# Tuning a nanobody against an AraC/XylS-type helix-turn-helix domain

The site posed a problem of mixed chemistry: a binder had to cover exposed hydrophobic side chains while accommodating the acidic and basic ones beside them. This largely helical surface belonged to an HTH araC/xylS-type domain-containing protein from Bacillota, and the binder was a 124-residue nanobody.

Target sequence: MSSMDEVIMAINFIEANLTKKMDLDMISGAVHYSKYHLHRVFSDTVGLTIHDYIQRRQLTESAKLLVFSCKPIVQIAFLSGYQSQQAFTNAFTAMYRMPPNMYRENERFSPSE

Starting nanobody: QVQLVESGGGLVQAGDSLTLSCAASGRTSFIDNMGWFRQHPGKEREFVASILGFVNLPYYADSVKGRFTISRDDVKNMVYLQMNSLKPEDTAVYYCAAALSGSFSDSEEDYDYWGQGTQVTVSS

Modelled complex:
């Protein structure tokens, strides 16, 4: 099995579990590799740590929920794998440079996209 | 709403190269995965290649590995399929596809948007 095949398995497991809080143990167990091997191969191939990949993907998915749904911010936070709305808001704001409620308002009234 | 338009198809000889292009328009900022499928006459569509955008990782069907290269230009909202060493069995209608999900998938039901296709014909 090539390093790319291992990375694809890890990514597909992550993508199927984006609504959950994930850690390296869950992913390494699902793909049957040691944590150290998986962490190294993923970082070398993807250019991001597994943690950074998960965080970015969960926040990107939350941005879609903010625009395409009417779900409360607290619900989106938990659907994005966060343990609290405050943790979600902090992470979202760091990535998008505005809080989730403002992002929702701006993107819903955007003239195009 | 995302619209996909393929171009670059045509008639070529076995052994030739050809590059397909797919232009995406509309709300493209939420597209994470783009790829190519192909449909041989009388058959179901089959996966060819995909590329996961924000990490630029390609994935290929075994039948095209080493001959085809998928690439992506996010500034132009374009995806390309460079097809080298073409064979008559590569003859098909090639479809561009896009997904809101970041999963690597060879299943057409996991793709949300589709182009109308471009014909590639490889003669002996």
């Amino acid at each position: 099995m090539s390093s790319m095949d291992e990375v694809i398995m890890a990514i597909n497991f992550i993508e199927a579990n984006l609504t959950k809080k994930m850690d390296l143990d869950m992913i390494s167990g699902a793909v049957h590799y040691s944590k150290y091997h998986l962490h190294r191969v993923f970082s070398d191939t993807v250019g991001l740590t597994i943690h950074d990949y998960i965080q970015r993907r969960q926040l990107t998915e939350s941005a879609k929920l903010l625009v395409f749904s009417c779900k409360p911010i607290v619900q989106i936070a938990f659907l994005s794998g966060y343990q609290s709305q405050q943790a979600f808001t902090n992470a979202f704001t760091a990535m998008y440079r505005m809080p989730p409620n403002m992002y929702r308002e701006n993107e819903r009234f955007s003239p195009s996209e | 709403q995302v619209q996909l338009v393929e171009s670059g198809g045509g008639l070529v000889q076995a052994g030739d190269s050809l590059t397909l292009s797919c232009a995406a328009s509309g709300r493209t900022s939420f597209i994470d995965n783009m790829g190519w499928f192909r449909q041989h006459p009388g058959k179901e569509r089959e996966f060819v290649a995909s590329i996961l955008g924000f990490v630029n990782l390609p994935y290929y069907a075994d039948s095209v590995k080493g001959r085809f290269t998928i690439s992506r230009d996010d500034v132009k909202n374009m995806v390309y399929l460079q097809m080298n060493s073409l064979k008559p069995e590569d003859t098909a209608v090639y479809y561009c596809a896009a997904a809101l999900s970041g999963s690597f998938s060879d299943s057409e039901e996991d793709y949300d948007y589709w182009g109308q296709g471009t014909q590639v014909t490889v003669s002996s």

All structures and outcomes were computed, and none was tested experimentally. Residues are numbered sequentially along each chain, without an antibody numbering scheme.

Initially, the binder's CDR1 lay against target K64, V67 and F68, with binder D32 forming salt bridges to target R57 and K64. CDR2 covered target I8, I11, V46, L48 and Y53, while CDR3 hydrogen-bonded to target N12, E15 and K64. Each candidate carried mutations in the parent, the best binder up to that point.

## 1. F54->I

With F54->I in CDR2, the candidate matched the parent in silico and was not kept. Phenylalanine had rested against target L48, Y53, R56 and R57, whereas the smaller isoleucine retained only the arginines. The ring's extra reach appeared dispensable in this background.

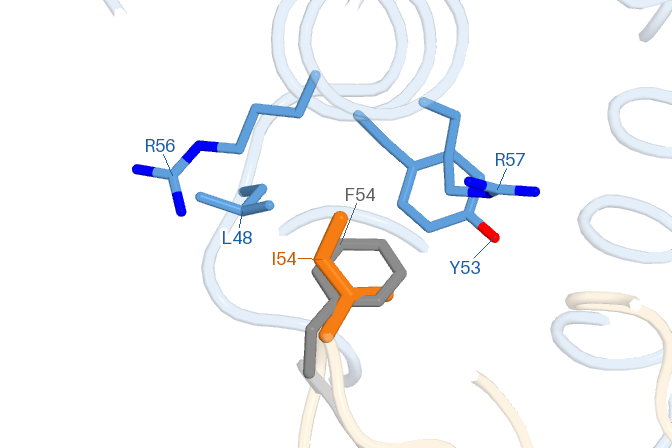
F54->I beside target L48, Y53, R56 and R57, with the old side chain gray, the new one orange and target residues blue. These views use one predicted model apiece and draw its polar contacts as dashes; some don't hold up in repeat predictions, and the text doesn't count them.

## 2. S29->R

The CDR1 mutation S29->R made no appreciable difference in silico, so the parent stayed. Serine had no persistent partner, and arginine formed a salt bridge with target E107. Such a pair may repay little more than the cost of shedding water and ordering a long side chain.

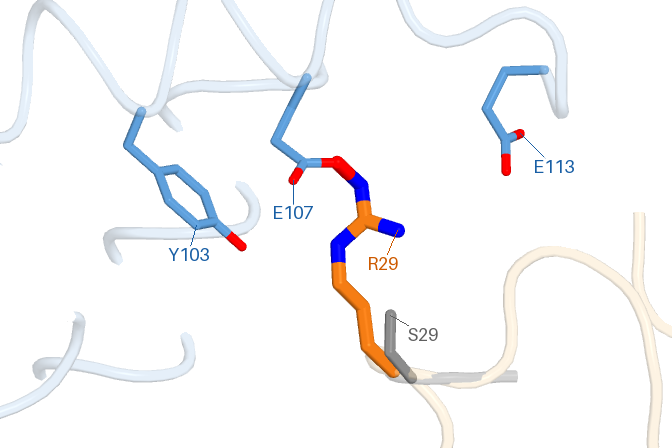
S29->R with target Y103, E107 and E113.

## 3. L57->G

L57->G in CDR2 underperformed the parent in silico by a wide margin. Leucine had only grazed target M4, V7, I11, T45 and V46, yet with glycine the complex could not be reliably modelled. Leucine may have shielded this mostly hydrophobic patch or steadied its own loop.

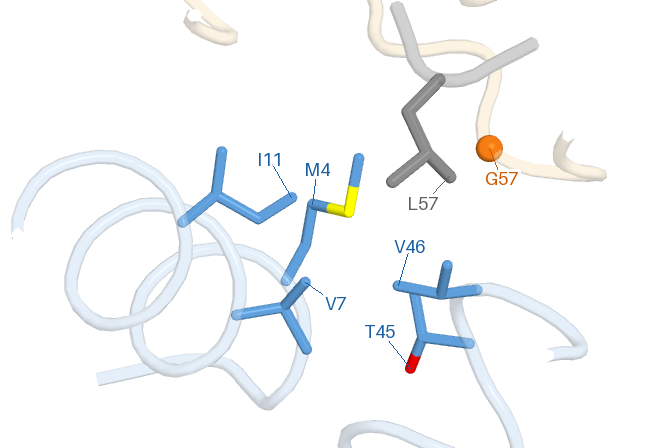
L57->G with target M4, V7, I11, T45 and V46.

## 4. S103->M

Carrying S103->M in CDR3, this candidate outperformed the parent in silico and replaced it. Serine had just brushed target N12 and E15; methionine settled against both, and binder Y59 picked up target M4. A long, flexible side chain plausibly covered the carbon portions of these polar residues better.

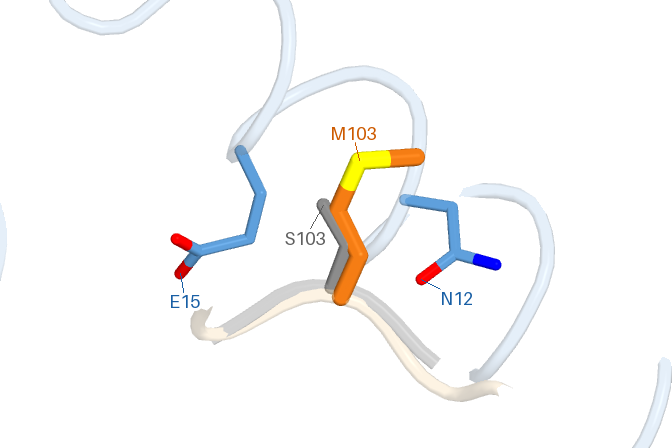
S103->M with target N12 and E15.

## 5. Y59->L

Y59->L in CDR2 underperformed in silico and was dropped. Tyrosine had spanned target M4 and I8, but leucine only skimmed I8. New contacts from binder M103 to target A16 and binder F104 to target I11 apparently could not replace the broad ring.

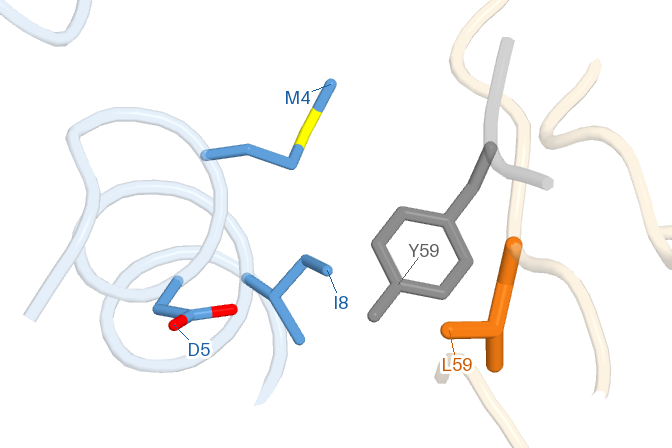
Y59->L with target M4, D5 and I8.

## 6. L57->F

The parent outperformed the L57->F candidate in silico. Like leucine, phenylalanine met target M4 and T45, and it also reached V7, I8 and I11, but binder Y59 lost target M4. The ring may have crowded its neighbor. Together with the glycine result, this suggested a preference for a medium-sized side chain.

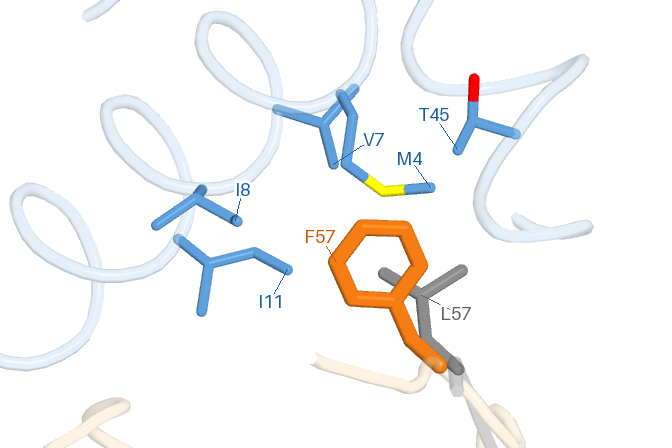
L57->F with target M4, V7, I8, I11 and T45.

## 7. M103->H

Introducing M103->H in CDR3 gave a candidate that underperformed in silico. Histidine kept methionine's contact with target E15 but not with N12, and binder Y59 left target M4. The rigid, polar ring probably followed this surface less well, so methionine stayed.

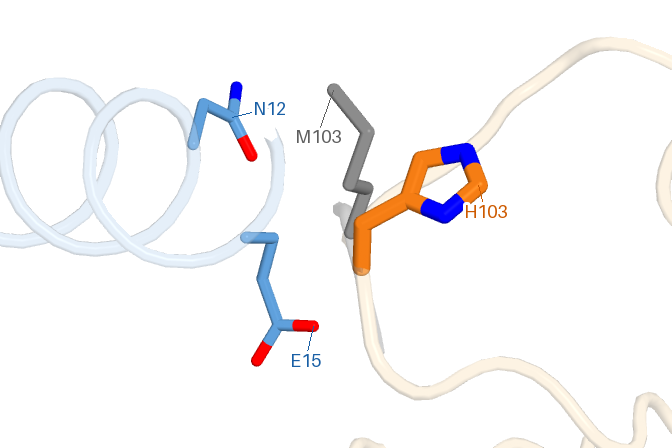
M103->H with target N12 and E15.

## 8. F54->I

On the parent containing M103, F54->I underperformed in silico and was discarded. Isoleucine held target Y53, R56 and R57 but lost L48, while binder M103 gained target A16. The contacts did not explain why a previously neutral mutation now carried a cost.

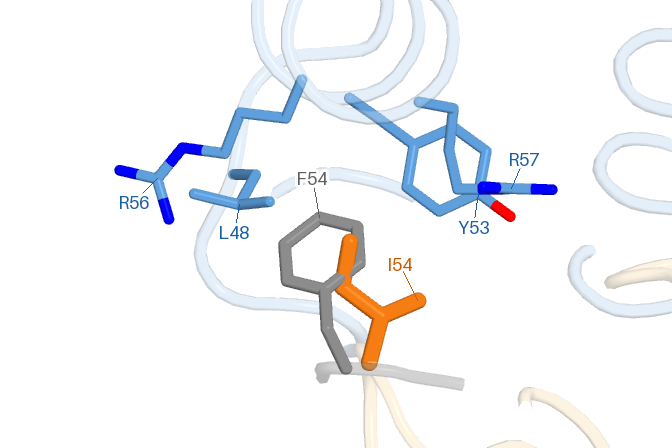
F54->I with target L48, Y53, R56 and R57.

## 9. F54->Y and G102->A

Together, F54->Y in CDR2 and G102->A in CDR3 underperformed the parent in silico. Tyrosine lost target L48. Glycine had lain loosely near target I11, E15, Y53 and R57, whereas alanine pressed on E15. Binder M103 and F104 gained contacts, but binder F30, L52 and Y59 lost target A63, I11 and M4, respectively. Either mutation could have caused these scattered losses.

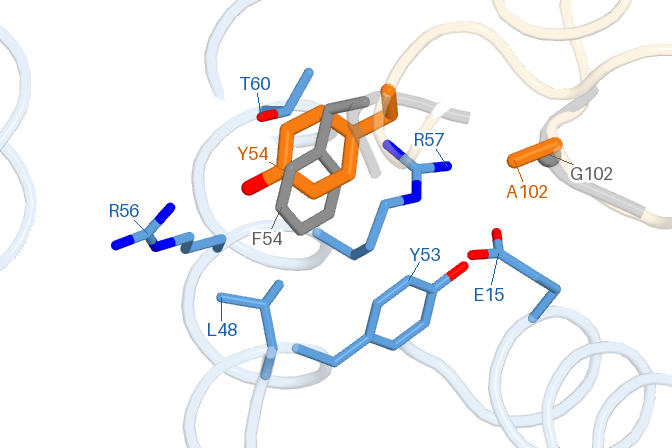
F54->Y and G102->A with target E15, L48, Y53, R56, R57 and T60.

## 10. R27->V and G102->D

The candidate combining R27->V in CDR1 with G102->D underperformed heavily in silico. Valine gave up arginine's contact with target F68 and its salt bridges to E107 and E113. Aspartate paired with target R57 but sat near the like charge of E15. Meanwhile, binder D32 lost its bridge to target R57, and binder F30 its backbone hydrogen bond to target K64. Aspartate may have competed for R57, although neither mutation was isolated.

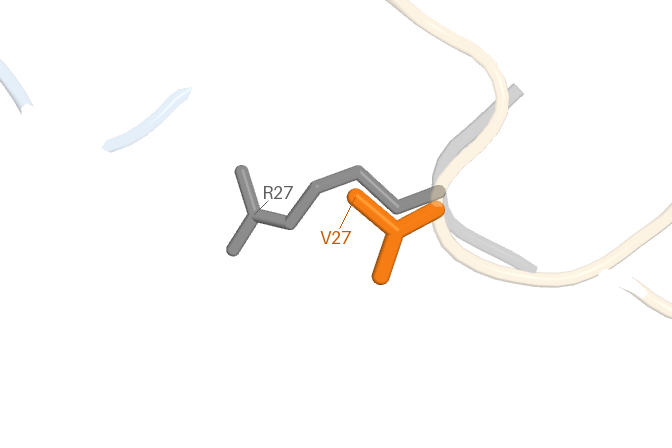
R27->V with the old binder laid onto the new pose and no target residue near enough to draw.

## 11. R27->G

R27->G alone underperformed in silico, leaving the parent in place. Glycine made none of arginine's contacts with target F68, E107 and E113, and nothing shifted elsewhere. This acidic edge seemed to favor a long, positively charged side chain.

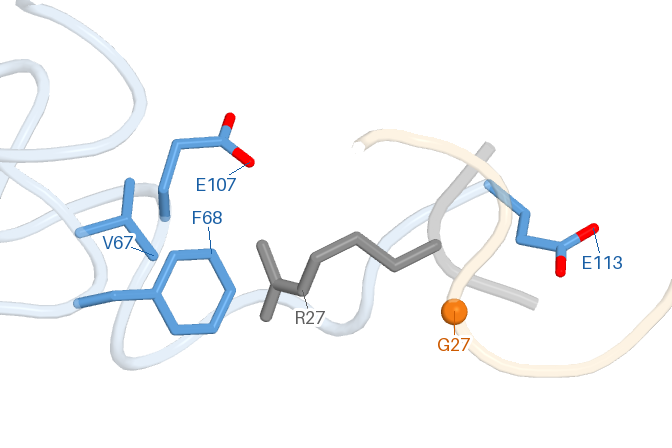
R27->G with target V67, F68, E107 and E113.

## 12. R27->L and Y59->A

Pairing R27->L with Y59->A also produced a candidate that underperformed in silico. Leucine replaced neither the salt bridges nor the contact with target F68, while alanine lost target M4 and scarcely reached I8. Both losses echoed earlier single mutations, but their shares could not be separated.

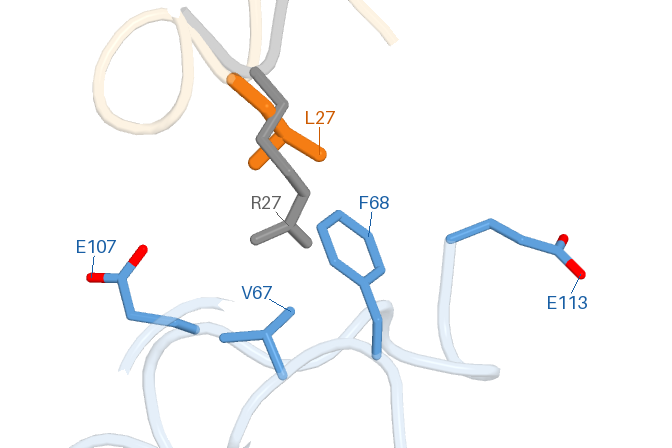
R27->L with target V67, F68, E107 and E113.

## 13. A99->K

A99->K in CDR3 outperformed the parent in silico and was carried forward. Neither alanine nor lysine had a lasting target contact. Elsewhere, binder L52 gained target Y53, binder M103 gained target A16, and the backbone of binder G102 hydrogen-bonded to target E15. Binder F54, V55 and Y59 lost target L48, Y53 and M4, respectively. The benefit was presumably indirect, perhaps from reseating the loops.

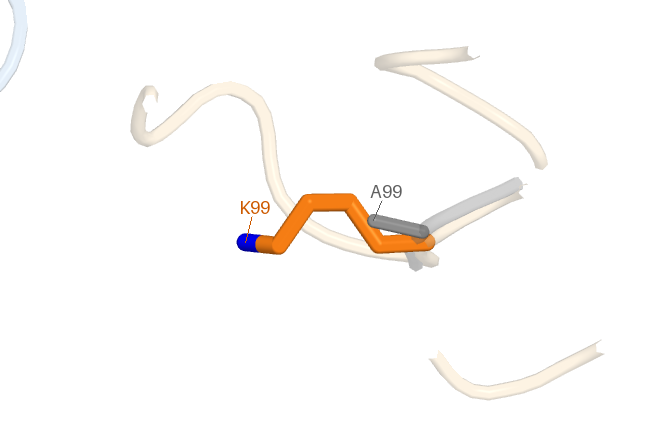
A99->K, with no target residue near enough to draw.

## 14. G53->V

With G53->V in CDR2, the candidate outperformed in silico and became the parent. Valine, like glycine, did not engage the target, but neighboring binder F54 recovered target L48. A beta-branched residue restricts the backbone and may have held the loop in a useful shape.

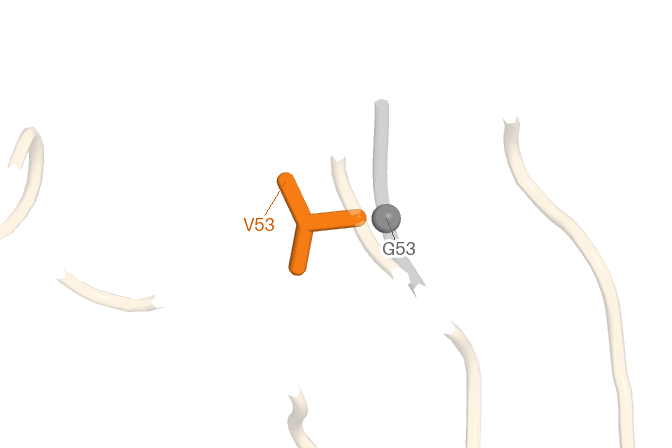
G53->V, with no target residue close enough to show.

## 15. R27->P

R27->P underperformed in silico and was set aside. In this parent, arginine had formed a salt bridge with target E107, hydrogen-bonded to its backbone and leaned on E113. Proline did none of this, consistent again with a need for reach and positive charge.

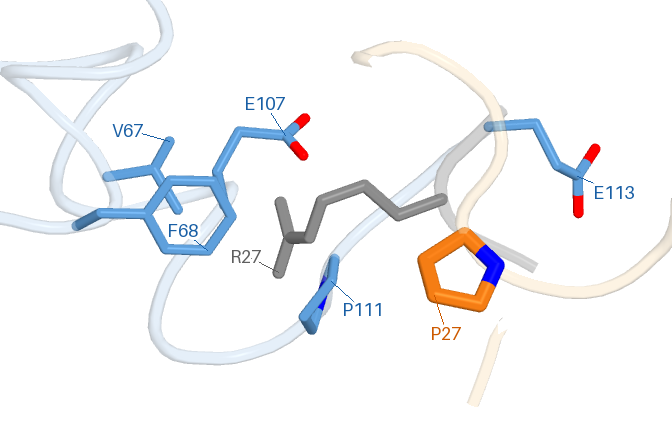
R27->P with target V67, F68, E107, P111 and E113.

## 16. G102->Y

In silico, G102->Y underperformed the parent severely. Glycine's backbone hydrogen bond to target E15 gave way to tyrosine lying against E15 and R57. Binder Y59 gained a hydrogen bond to target D5, but binder F30 lost target A63 and its bond to K64, and binder D32 lost target R57. Similar losses had accompanied aspartate, suggesting that a side chain here dislodged CDR1.

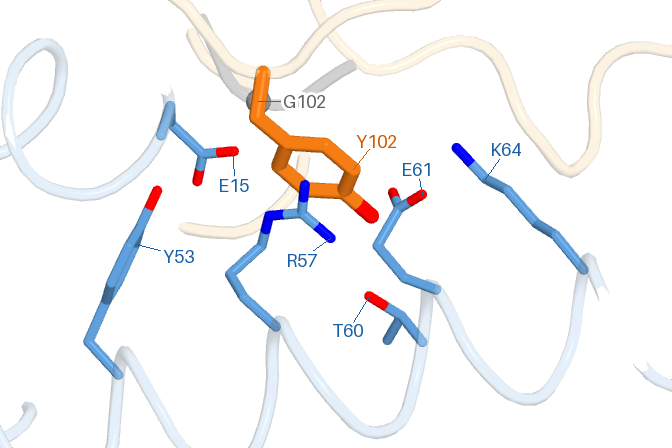
G102->Y with target E15, Y53, R57, T60, E61 and K64.

## 17. F54->I and D106->T

F54->I combined with D106->T in CDR3 outperformed the parent in silico, and both were kept. Isoleucine retained target R56 and R57 while releasing L48 and Y53; neither aspartate nor threonine engaged the target. Binder L57 gained target T45 and binder Y59 regained target M4, though binder F104 lost target I11. F54->I alone had never helped, but the parent had since changed, so neither mutation could be credited.

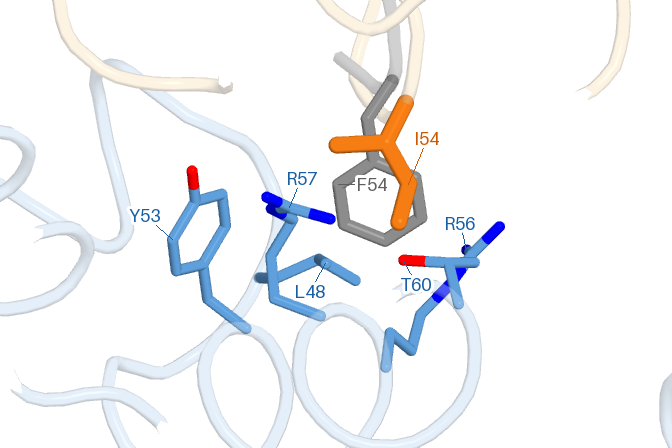
F54->I with target L48, Y53, R56, R57 and T60.

## The final design and what the target favors

The last candidate was the best overall. Carrying G53->V, F54->I, A99->K, S103->M and D106->T, it far outperformed the starting nanobody in silico, with a confidently predicted interface.

Final nanobody: QVQLVESGGGLVQAGDSLTLSCAASGRTSFIDNMGWFRQHPGKEREFVASILVIVNLPYYADSVKGRFTISRDDVKNMVYLQMNSLKPEDTAVYYCAAKLSGMFSTSEEDYDYWGQGTQVTVSS

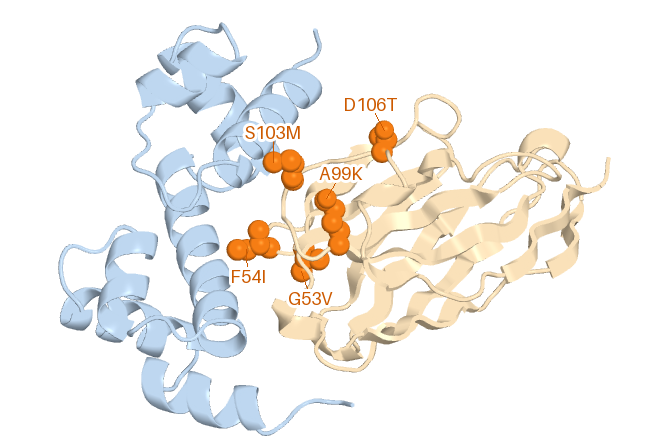
The final complex, with the target pale blue, the binder pale orange and side chains that differ from the start as orange spheres.

The predictions favored a medium-sized aliphatic residue at binder 57 and an aromatic ring at 59, covering target M4, T45 and I8. They preferred flexible methionine at binder 103 against target N12, E15 and A16, and arginine at binder 27 beside target E107. Binder 102 did best as glycine, its backbone bonded to target E15. Binder 54 accepted phenylalanine or isoleucine against target R56 and R57, depending on background, while valine at 53 and lysine at 99 seemed to help indirectly.

Several unmutated positions also carried the modelled interface: aromatic F30 against target A63, K64, V67 and F68; acidic D32 paired with target R57 and K64; and hydrophobic L52, V55 and F104 over target I11, V46 and I8, respectively.

The predictions argued against adding bulk or negative charge at binder 102, removing the arginine at 27, shrinking 59, or moving 57 to either size extreme. Extra contacts were not enough to improve a candidate, especially when established ones were lost.